# Side-chain changes in a nanobody against ribosomal protein L30

## The starting design

The starting design was a 116-residue nanobody set against a helical surface of 50S ribosomal protein L30 from Candidatus Woesearchaeota.

Target sequence: MADGEDQIAEIKKNLKEDKIVIGTKEVMRELQKGGLSKIFFASNPSAKTEGDISSYARVIGCPTEKLAIPNDELGTVCKKQFFISVVGIKK

Starting nanobody: QVQLQESGGGLVQPGGSLRLSCAASGDVDSIIVIGWYRQSPGKQRELVATIFIPWGLKHVYSVKGRFTISRENAKNAWYLQMNSLKPEDTGVYYCHAVRPGDRESWGQGTQVTVSS

Backbone model:
């Protein structure tokens, strides 16, 4: 879909610029510093991961978006050999 | 349900320090976010500092670098340490808690006045 293509392109661009933060712990660490401009969830994160990060991101004022692709495809997009449920874009 | 009670507000001179306390009761173990907000006269409530509870105190986000959050686990209390206070810090300070499902709780606020 057009929205999903734009979101994936944004992730790929920031991956090339070394501005991607990968995984729940790393996303939360950067979020707590105020260092993220946006968070993307795969289509299928655990409810706890999505809920915890979304609640804290809302308090901090960091936008979140949910991708149409699942965590195995997001892992491939980020050129990793593991599933990725959440990534963040560094400021 | 979670109940929050702020204390520690008062009058302080510019450049001074003040420590606010937020005592929590009820379903405290479910709290995932603690935040401090302030509301100055004629303005909207704004975030001052917040912490994601499961990660502990070293992961405090502070909008003003002069403010930080600490916790005393034995008392179910969170503190807002405010340093180098300025007159523009004057306002009512509110403790805020978020539980899973974005269930929010607010205290009634404590007044902080910074004046010469």
């Amino acid at each position: 879909m057009a929205d999903g293509e734009d979101q994936i392109a944004e992730i790929k661009k920031n991956l090339k610029e070394d501005k991607i933060v990968i995984g729940t712990k790393e996303v939360m660490r950067e979020l707590q510093k105020g260092g993220l401009s946006k968070i993307f969830f795969a289509s299928n994160p655990s409810a706890k991961t999505e809920g915890d990060i979304s609640s804290y991101a809302r308090v901090i004022g960091c936008p979140t978006e949910k991708l149409a692709i699942p965590n195995d495809e997001l892992g491939t997009v980020c050129k990793k050999q593991f599933f990725i449920s959440v990534v963040g874009i560094k400021k | 349900q979670v109940q929050l009670q702020e204390s520690g507000g008062g009058l302080v001179q510019p450049g001074g320090s003040l420590r606010l306390s937020c005592a929590a009761s009820g379903d405290v173990d479910s709290i995932i976010v603690i935040g401090w907000y302030r509301q100055s006269p004629g303005k909207q409530r704004e975030l001052v500092a917040t912490i994601f509870i499961p990660w502990g105190l070293k992961h405090v986000y502070s909008v003003k670098g002069r403010f930080t959050i600490s916790r005393e686990n034995a008392k179910n209390a969170w503190y807002l340490q405010m340093n180098s206070l300025k007159p523009e810090d004057t306002g009512v300070y509110y403790c805020h808690a978020v539980r899973p499902g974005d269930r929010e709780s607010w205290g009634q606020g404590t007044q902080v006045t910074v004046s010469s």

Numbering runs sequentially along each chain, not by an antibody scheme. The binder's Val33, Leu47, Thr50, Phe52 and Trp55 covered a patch around target Met28, Tyr56 and Val59, while its His59 and Tyr61 lay against target Gln32. In CDR3, Asp102 and Glu104 formed salt bridges with target Arg58.

All structures and binding effects described here are computed estimates that await experimental confirmation. Each round changed the best binder so far, the incumbent, and only improvements were carried forward.

## Round 1: H59Q+V98W

Binder His59 rested on target Gln32, and binder Val98 grazed target Ser55, Arg58 and Val59. The predicted effect of H59Q+V98W was to reduce binding greatly. The variant could not be placed reliably. Tryptophan may have crowded the interface, although neither change was tested alone.

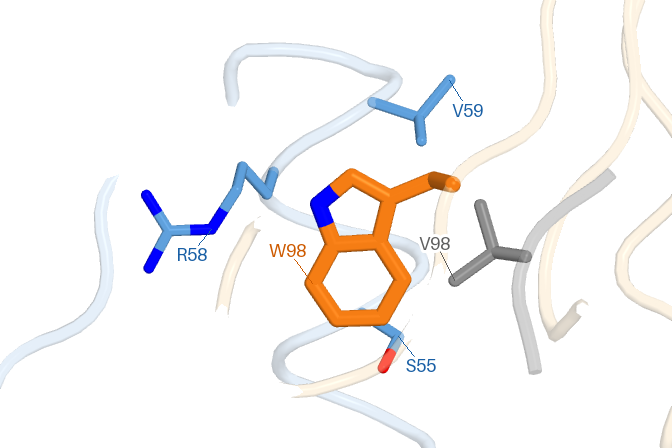
V98W, with the old side chain gray, the new one orange, and target Ser55, Arg58 and Val59 blue. In every panel, a dashed line is a polar contact in that particular model; only those that persist from model to model count as bonds in the text.

## Round 2: K58S+E104D

Binder Lys58 had no lasting contact, whereas Glu104 paired with target Arg58. Following K58S+E104D, the modelled complex was more stable, and both changes were kept. Asp104 preserved the salt bridge, Ser58 brushed target Gln32, and binder Thr50 and Tyr61 gained hydrogen bonds. Either change could have let the binder settle differently.

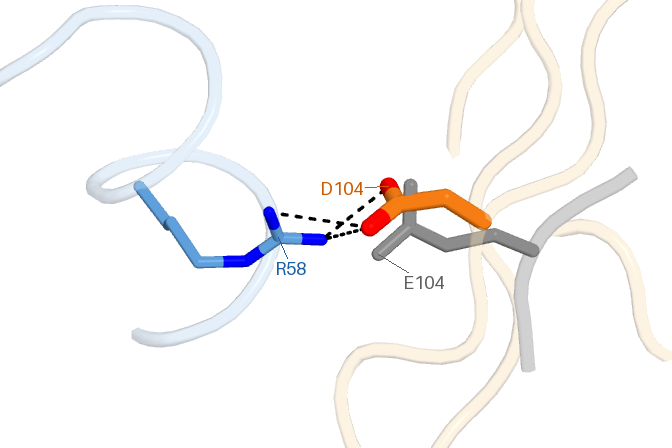
E104D beside target Arg58.

## Round 3: V33I

In CDR1, Val33 lay against target Tyr56 and Val59. The V33I variant was predicted to gain affinity and became the incumbent. Isoleucine kept both partners, and binder Leu57 now reached target Arg29. The extra carbon probably filled the hydrophobic patch more completely.

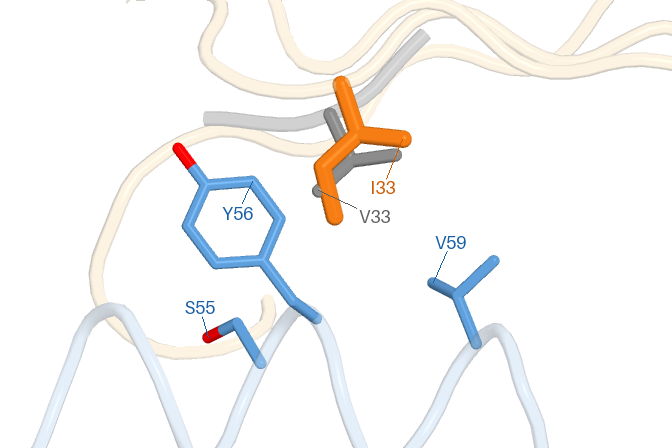
V33I with target Ser55, Tyr56 and Val59.

## Round 4: D104P

Binder Asp104 formed a salt bridge with target Arg58. The complex bearing D104P was expected to be far looser than the incumbent's. Proline found no partner, and binder Asp102 also lost target Ser55 and Arg58, suggesting that the change distorted CDR3 as well as removing a charge.

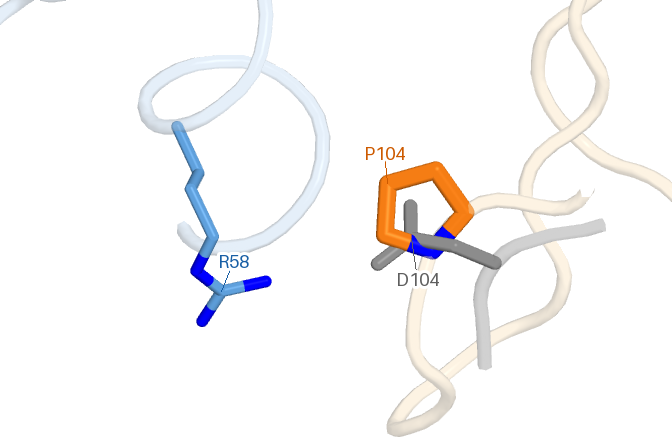
D104P beside target Arg58.

## Round 5: F52L+D102G

In CDR2, Phe52 contacted target Met28, Gln32, Tyr56 and Ile60, while binder Asp102 held target Ser55 and Arg58. Introduced together, F52L+D102G severely compromised predicted affinity. Leucine no longer reached Met28, and glycine gave up the hydrogen bond and salt bridge. Both losses plausibly contributed.

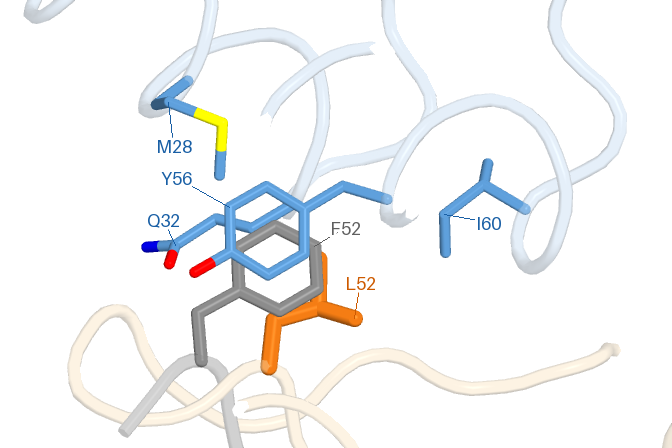
F52L among target Met28, Gln32, Tyr56 and Ile60.

## Round 6: T50Y+G101A

Binder Thr50 hydrogen-bonded to target Gln32, and Gly101 in CDR3 skimmed target Ser55. For T50Y+G101A, the computed result was a large decrease in binding. Tyr50 reached target Ile60 and the Gln32 backbone, but binder Leu57 lost its backbone bond to Gln32, and Ala101 made no lasting contact. The larger ring may have displaced CDR2.

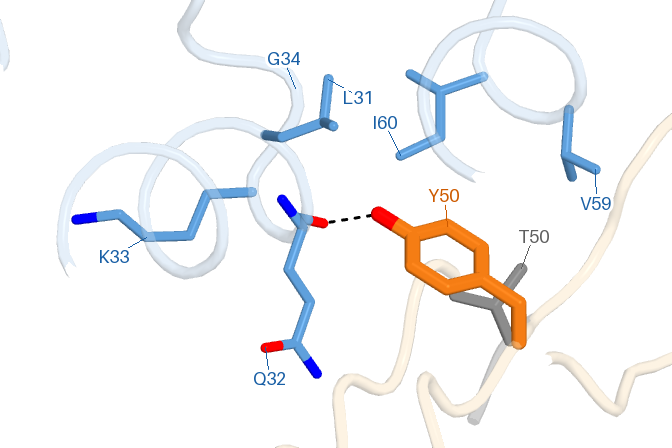
T50Y with target Leu31 to Gly34, Val59 and Ile60.

## Round 7: P54A

Pro54 in CDR2 made only glancing contact with target Tyr56. P54A did essentially nothing to predicted binding and was not kept. Alanine grazed target Asp52, and gains elsewhere apparently offset losses at binder Trp55 and Leu57.

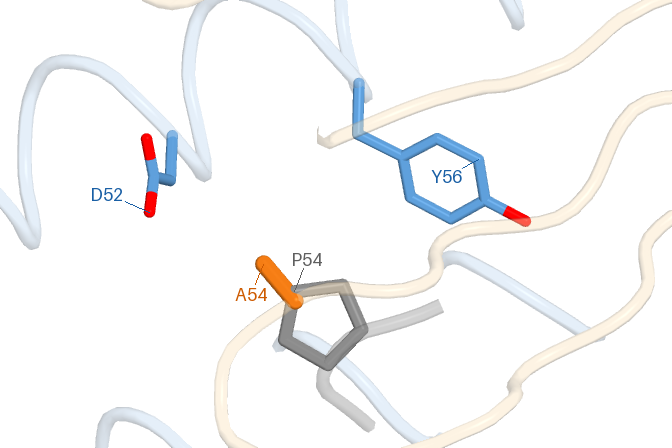
P54A near target Asp52 and Tyr56.

## Round 8: W55F+S58T

Binder Trp55 spanned target Thr24, Lys25, Met28 and Tyr56, and the backbone of binder Ser58 hydrogen-bonded to target Gln32. Following W55F+S58T, the modelled complex was less stable. Phenylalanine retained only Lys25 and Met28, and threonine lost the hydrogen bond. Either loss could explain the result.

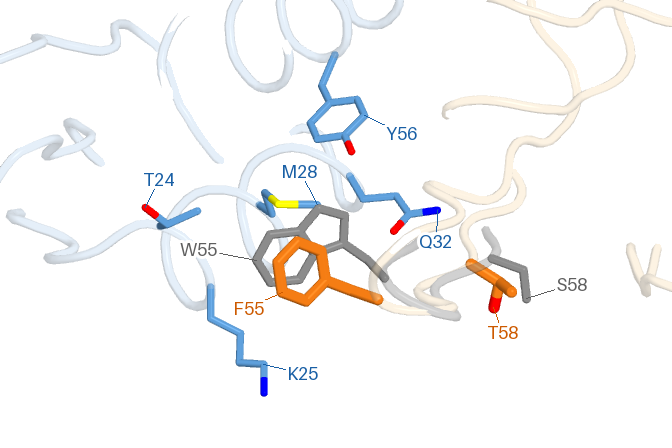
W55F+S58T with target Thr24, Lys25, Met28, Gln32 and Tyr56.

## Round 9: I53V+P100S

Neither Ile53 in CDR2 nor Pro100 in CDR3 touched the target consistently. The I53V+P100S variant was predicted to gain affinity and became the incumbent. Ser100 hydrogen-bonded to target Asp52, while Val53 remained out of contact. The new bond was the likelier cause, though the changes were not separated.

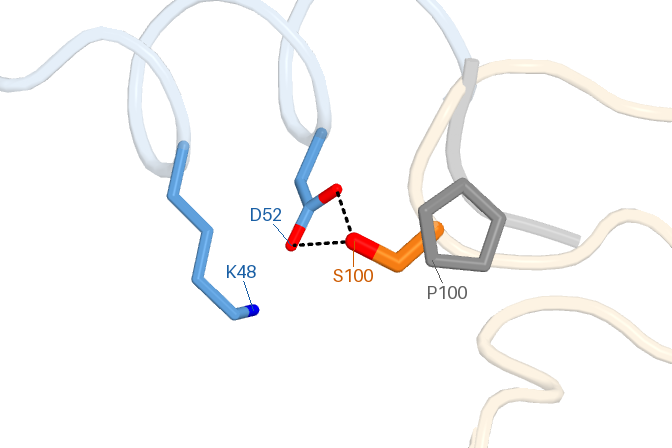
P100S near target Lys48 and Asp52.

## Round 10: S58D

Binder Ser58 held target Gln32 through its backbone. The complex bearing S58D was expected to be looser than the incumbent's. Aspartate merely brushed Gln32, and binder Thr50 also lost its backbone bond to that residue. The serine side chain may have helped position this part of CDR2.

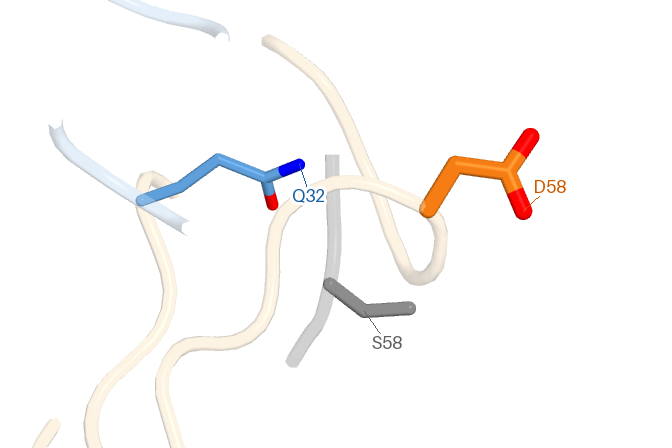
S58D beside target Gln32.

## Round 11: I33T+F52Y

Binder Ile33 covered target Tyr56 and Val59, while binder Phe52 sat among target Met28, Leu31, Gln32, Tyr56 and Ile60. Introducing I33T+F52Y severely compromised computed affinity. Threonine lost Val59, and tyrosine hydrogen-bonded to target Asp52 but left Leu31, Gln32 and Ile60. Hydroxyl groups seemed poorly suited to this largely nonpolar patch.

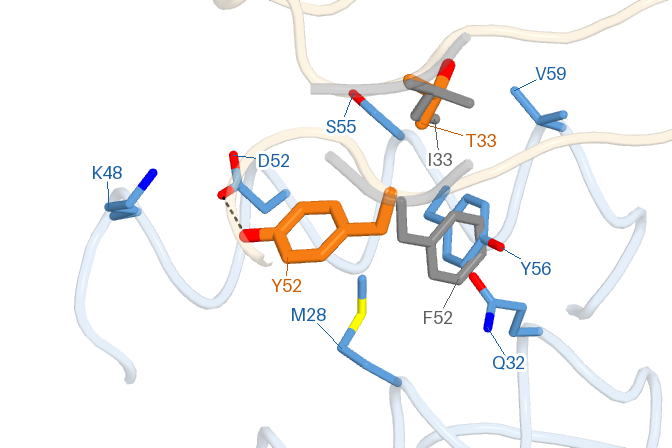
I33T+F52Y with target residues including Met28, Asp52, Tyr56 and Val59.

## Round 12: I32V+F52G

Ile32 in CDR1 leaned on target Asp52 and Tyr56, and binder Phe52 occupied the patch around target Met28. For I32V+F52G, the prediction was a large decrease in binding. Both new residues made only faint contact, and binder Trp55 lost target Thr24 and Lys25. Removing the ring probably left a cavity and loosened CDR2.

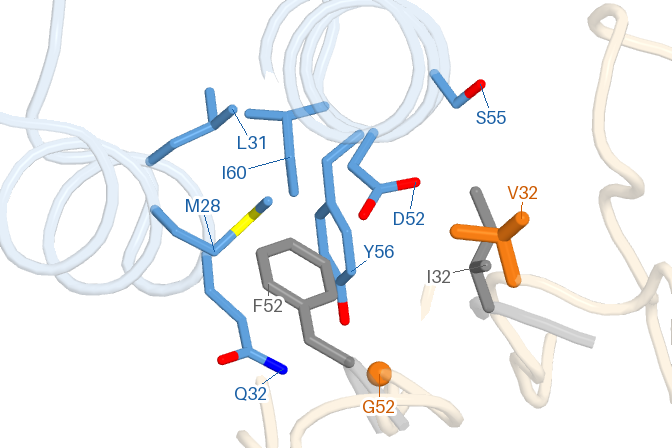
I32V+F52G with target residues including Met28, Gln32, Asp52 and Tyr56.

## Round 13: S58P

Binder Ser58 supplied a backbone hydrogen bond to target Gln32. The predicted effect of S58P was to reduce binding. Proline lost that bond, as threonine and aspartate had, suggesting that serine best supported the required backbone geometry.

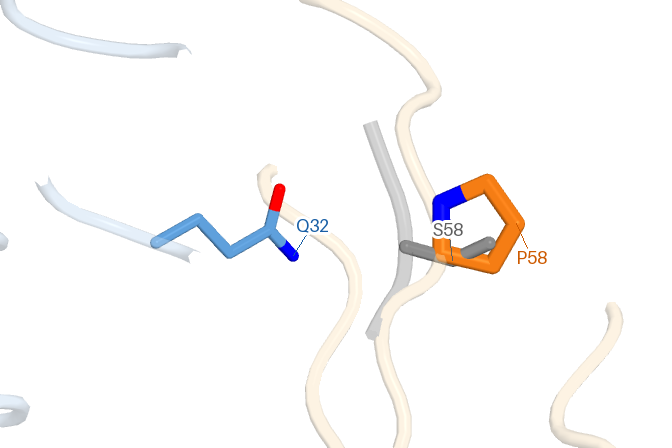
S58P beside target Gln32.

## Round 14: I31L+D104E

Binder Ile31 had no regular partner, and Asp104 paired with target Arg58. Following I31L+D104E, the modelled complex was about equally stable, so the incumbent stayed. Leu31 remained out of contact, while glutamate kept the salt bridge and lay against Arg58. Charge apparently mattered more than length here, hinting that K58S drove the gain in round 2.

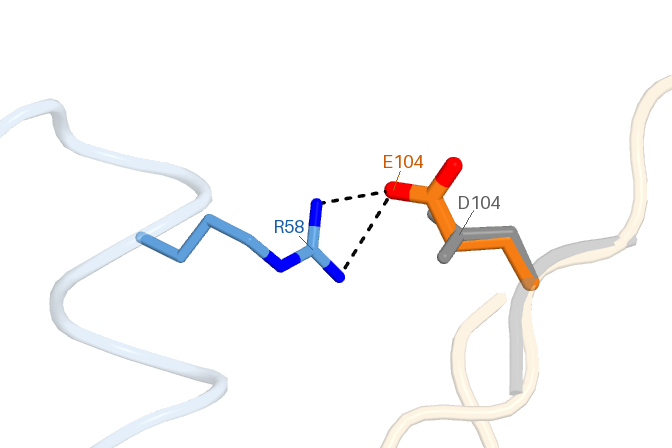
D104E beside target Arg58.

## Round 15: I33R+F52Y

Binder Ile33 and Phe52 shared target Tyr56 and covered its hydrophobic neighbours. The I33R+F52Y variant was predicted to lose much of its affinity. No dependable bound arrangement emerged, so contacts could not explain the loss, although burying arginine in this patch would probably be costly.

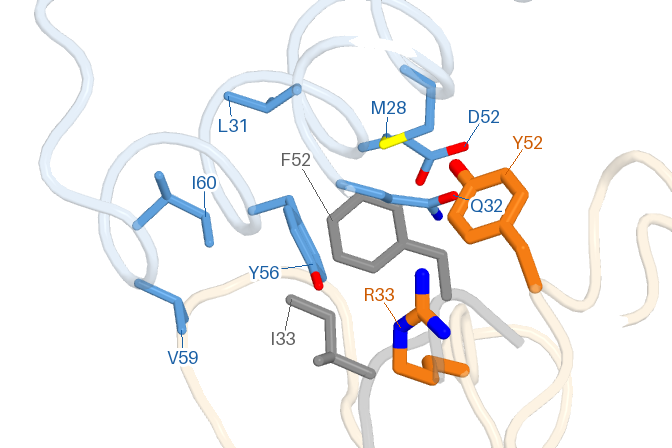
I33R+F52Y with target residues including Met28, Tyr56, Val59 and Ile60.

## Round 16: P54F+D102S

Binder Pro54 grazed target Tyr56, and binder Asp102 bonded to target Ser55 and Arg58. The complex bearing P54F+D102S was expected to be far looser than the incumbent's. Neither new residue held a contact. Loss of the carboxylate was a plausible cause, as in round 5, but the bulky phenylalanine may also have contributed.

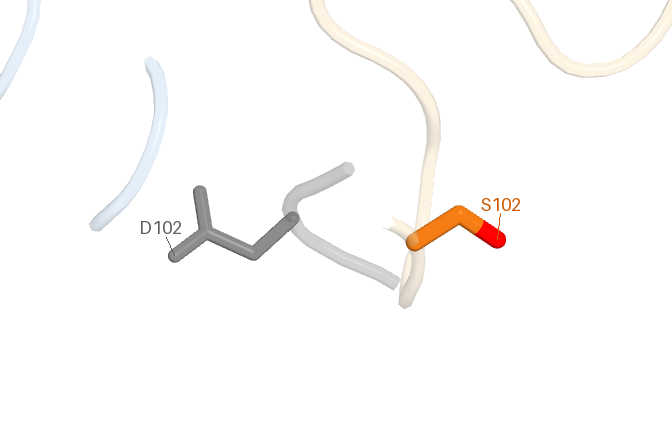
D102S, with the old binder laid onto the new pose and no target residue close enough to draw.

## Round 17: F52L+S100Y

Binder Phe52 filled the patch between target Met28 and Ile60, and binder Ser100 hydrogen-bonded to target Asp52. Introduced together, F52L+S100Y severely compromised predicted affinity. Leucine lost target Leu31 and Ile60, and tyrosine only skimmed Asp52, presumably being too long to reproduce serine's bond.

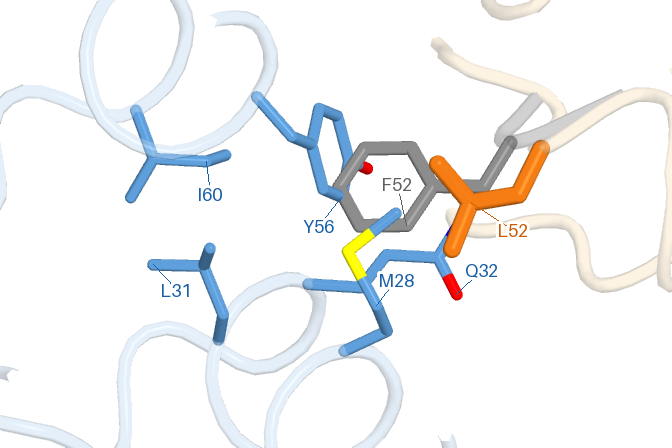
F52L among target Met28, Leu31, Gln32, Tyr56 and Ile60.

## Round 18: F52L

Binder Phe52 contacted target Met28, Leu31, Gln32, Tyr56 and Ile60. For F52L alone, the computed result was a decrease in binding. Leucine again missed Leu31 and Ile60, probably lacking the ring's reach, and binder Ser58 lost its bond to Gln32. The steeper fall in round 17 implied an additional cost from S100Y.

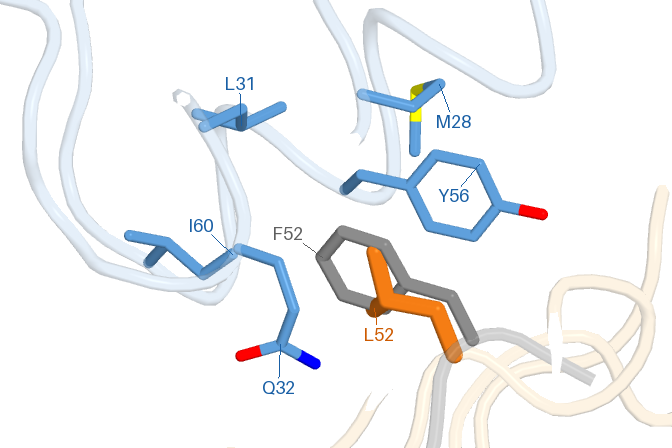
F52L with target Met28, Leu31, Gln32, Tyr56 and Ile60.

## The resulting design and the target's preferences

The best design emerged from round 9 and carried V33I+I53V+K58S+P100S+E104D. It was predicted to bind far better than the start, with a confidently modelled interface.

Final nanobody: QVQLQESGGGLVQPGGSLRLSCAASGDVDSIIIIGWYRQSPGKQRELVATIFVPWGLSHVYSVKGRFTISRENAKNAWYLQMNSLKPEDTGVYYCHAVRSGDRDSWGQGTQVTVSS

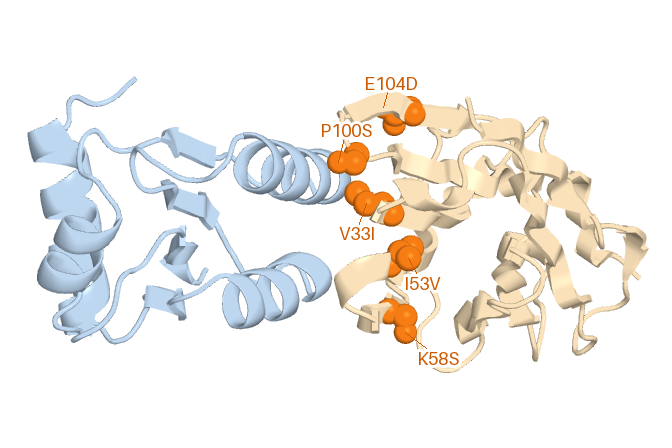
The final complex, with the target pale blue, the binder pale orange and side chains differing from the start as orange spheres.

The predictions favored a hydrophobic centre over target Met28, Leu31, Tyr56, Val59 and Ile60, supplied by binder Ile33 and Phe52 and flanked by Ile32 and Trp55. Around it they favored small polar residues, with binder Thr50 and Ser58 bonding to target Gln32 and binder Ser100 to target Asp52. Target Arg58 was best met by acids: aspartate at binder position 102, and aspartate or glutamate at 104.

The predictions argued against shrinking binder Phe52, replacing Ser58 or placing proline at 104. On the weaker evidence of paired changes, they also disfavored polar groups at binder positions 33 and 52, loss of the acid at 102, and large aromatics at 50, 98 and 100.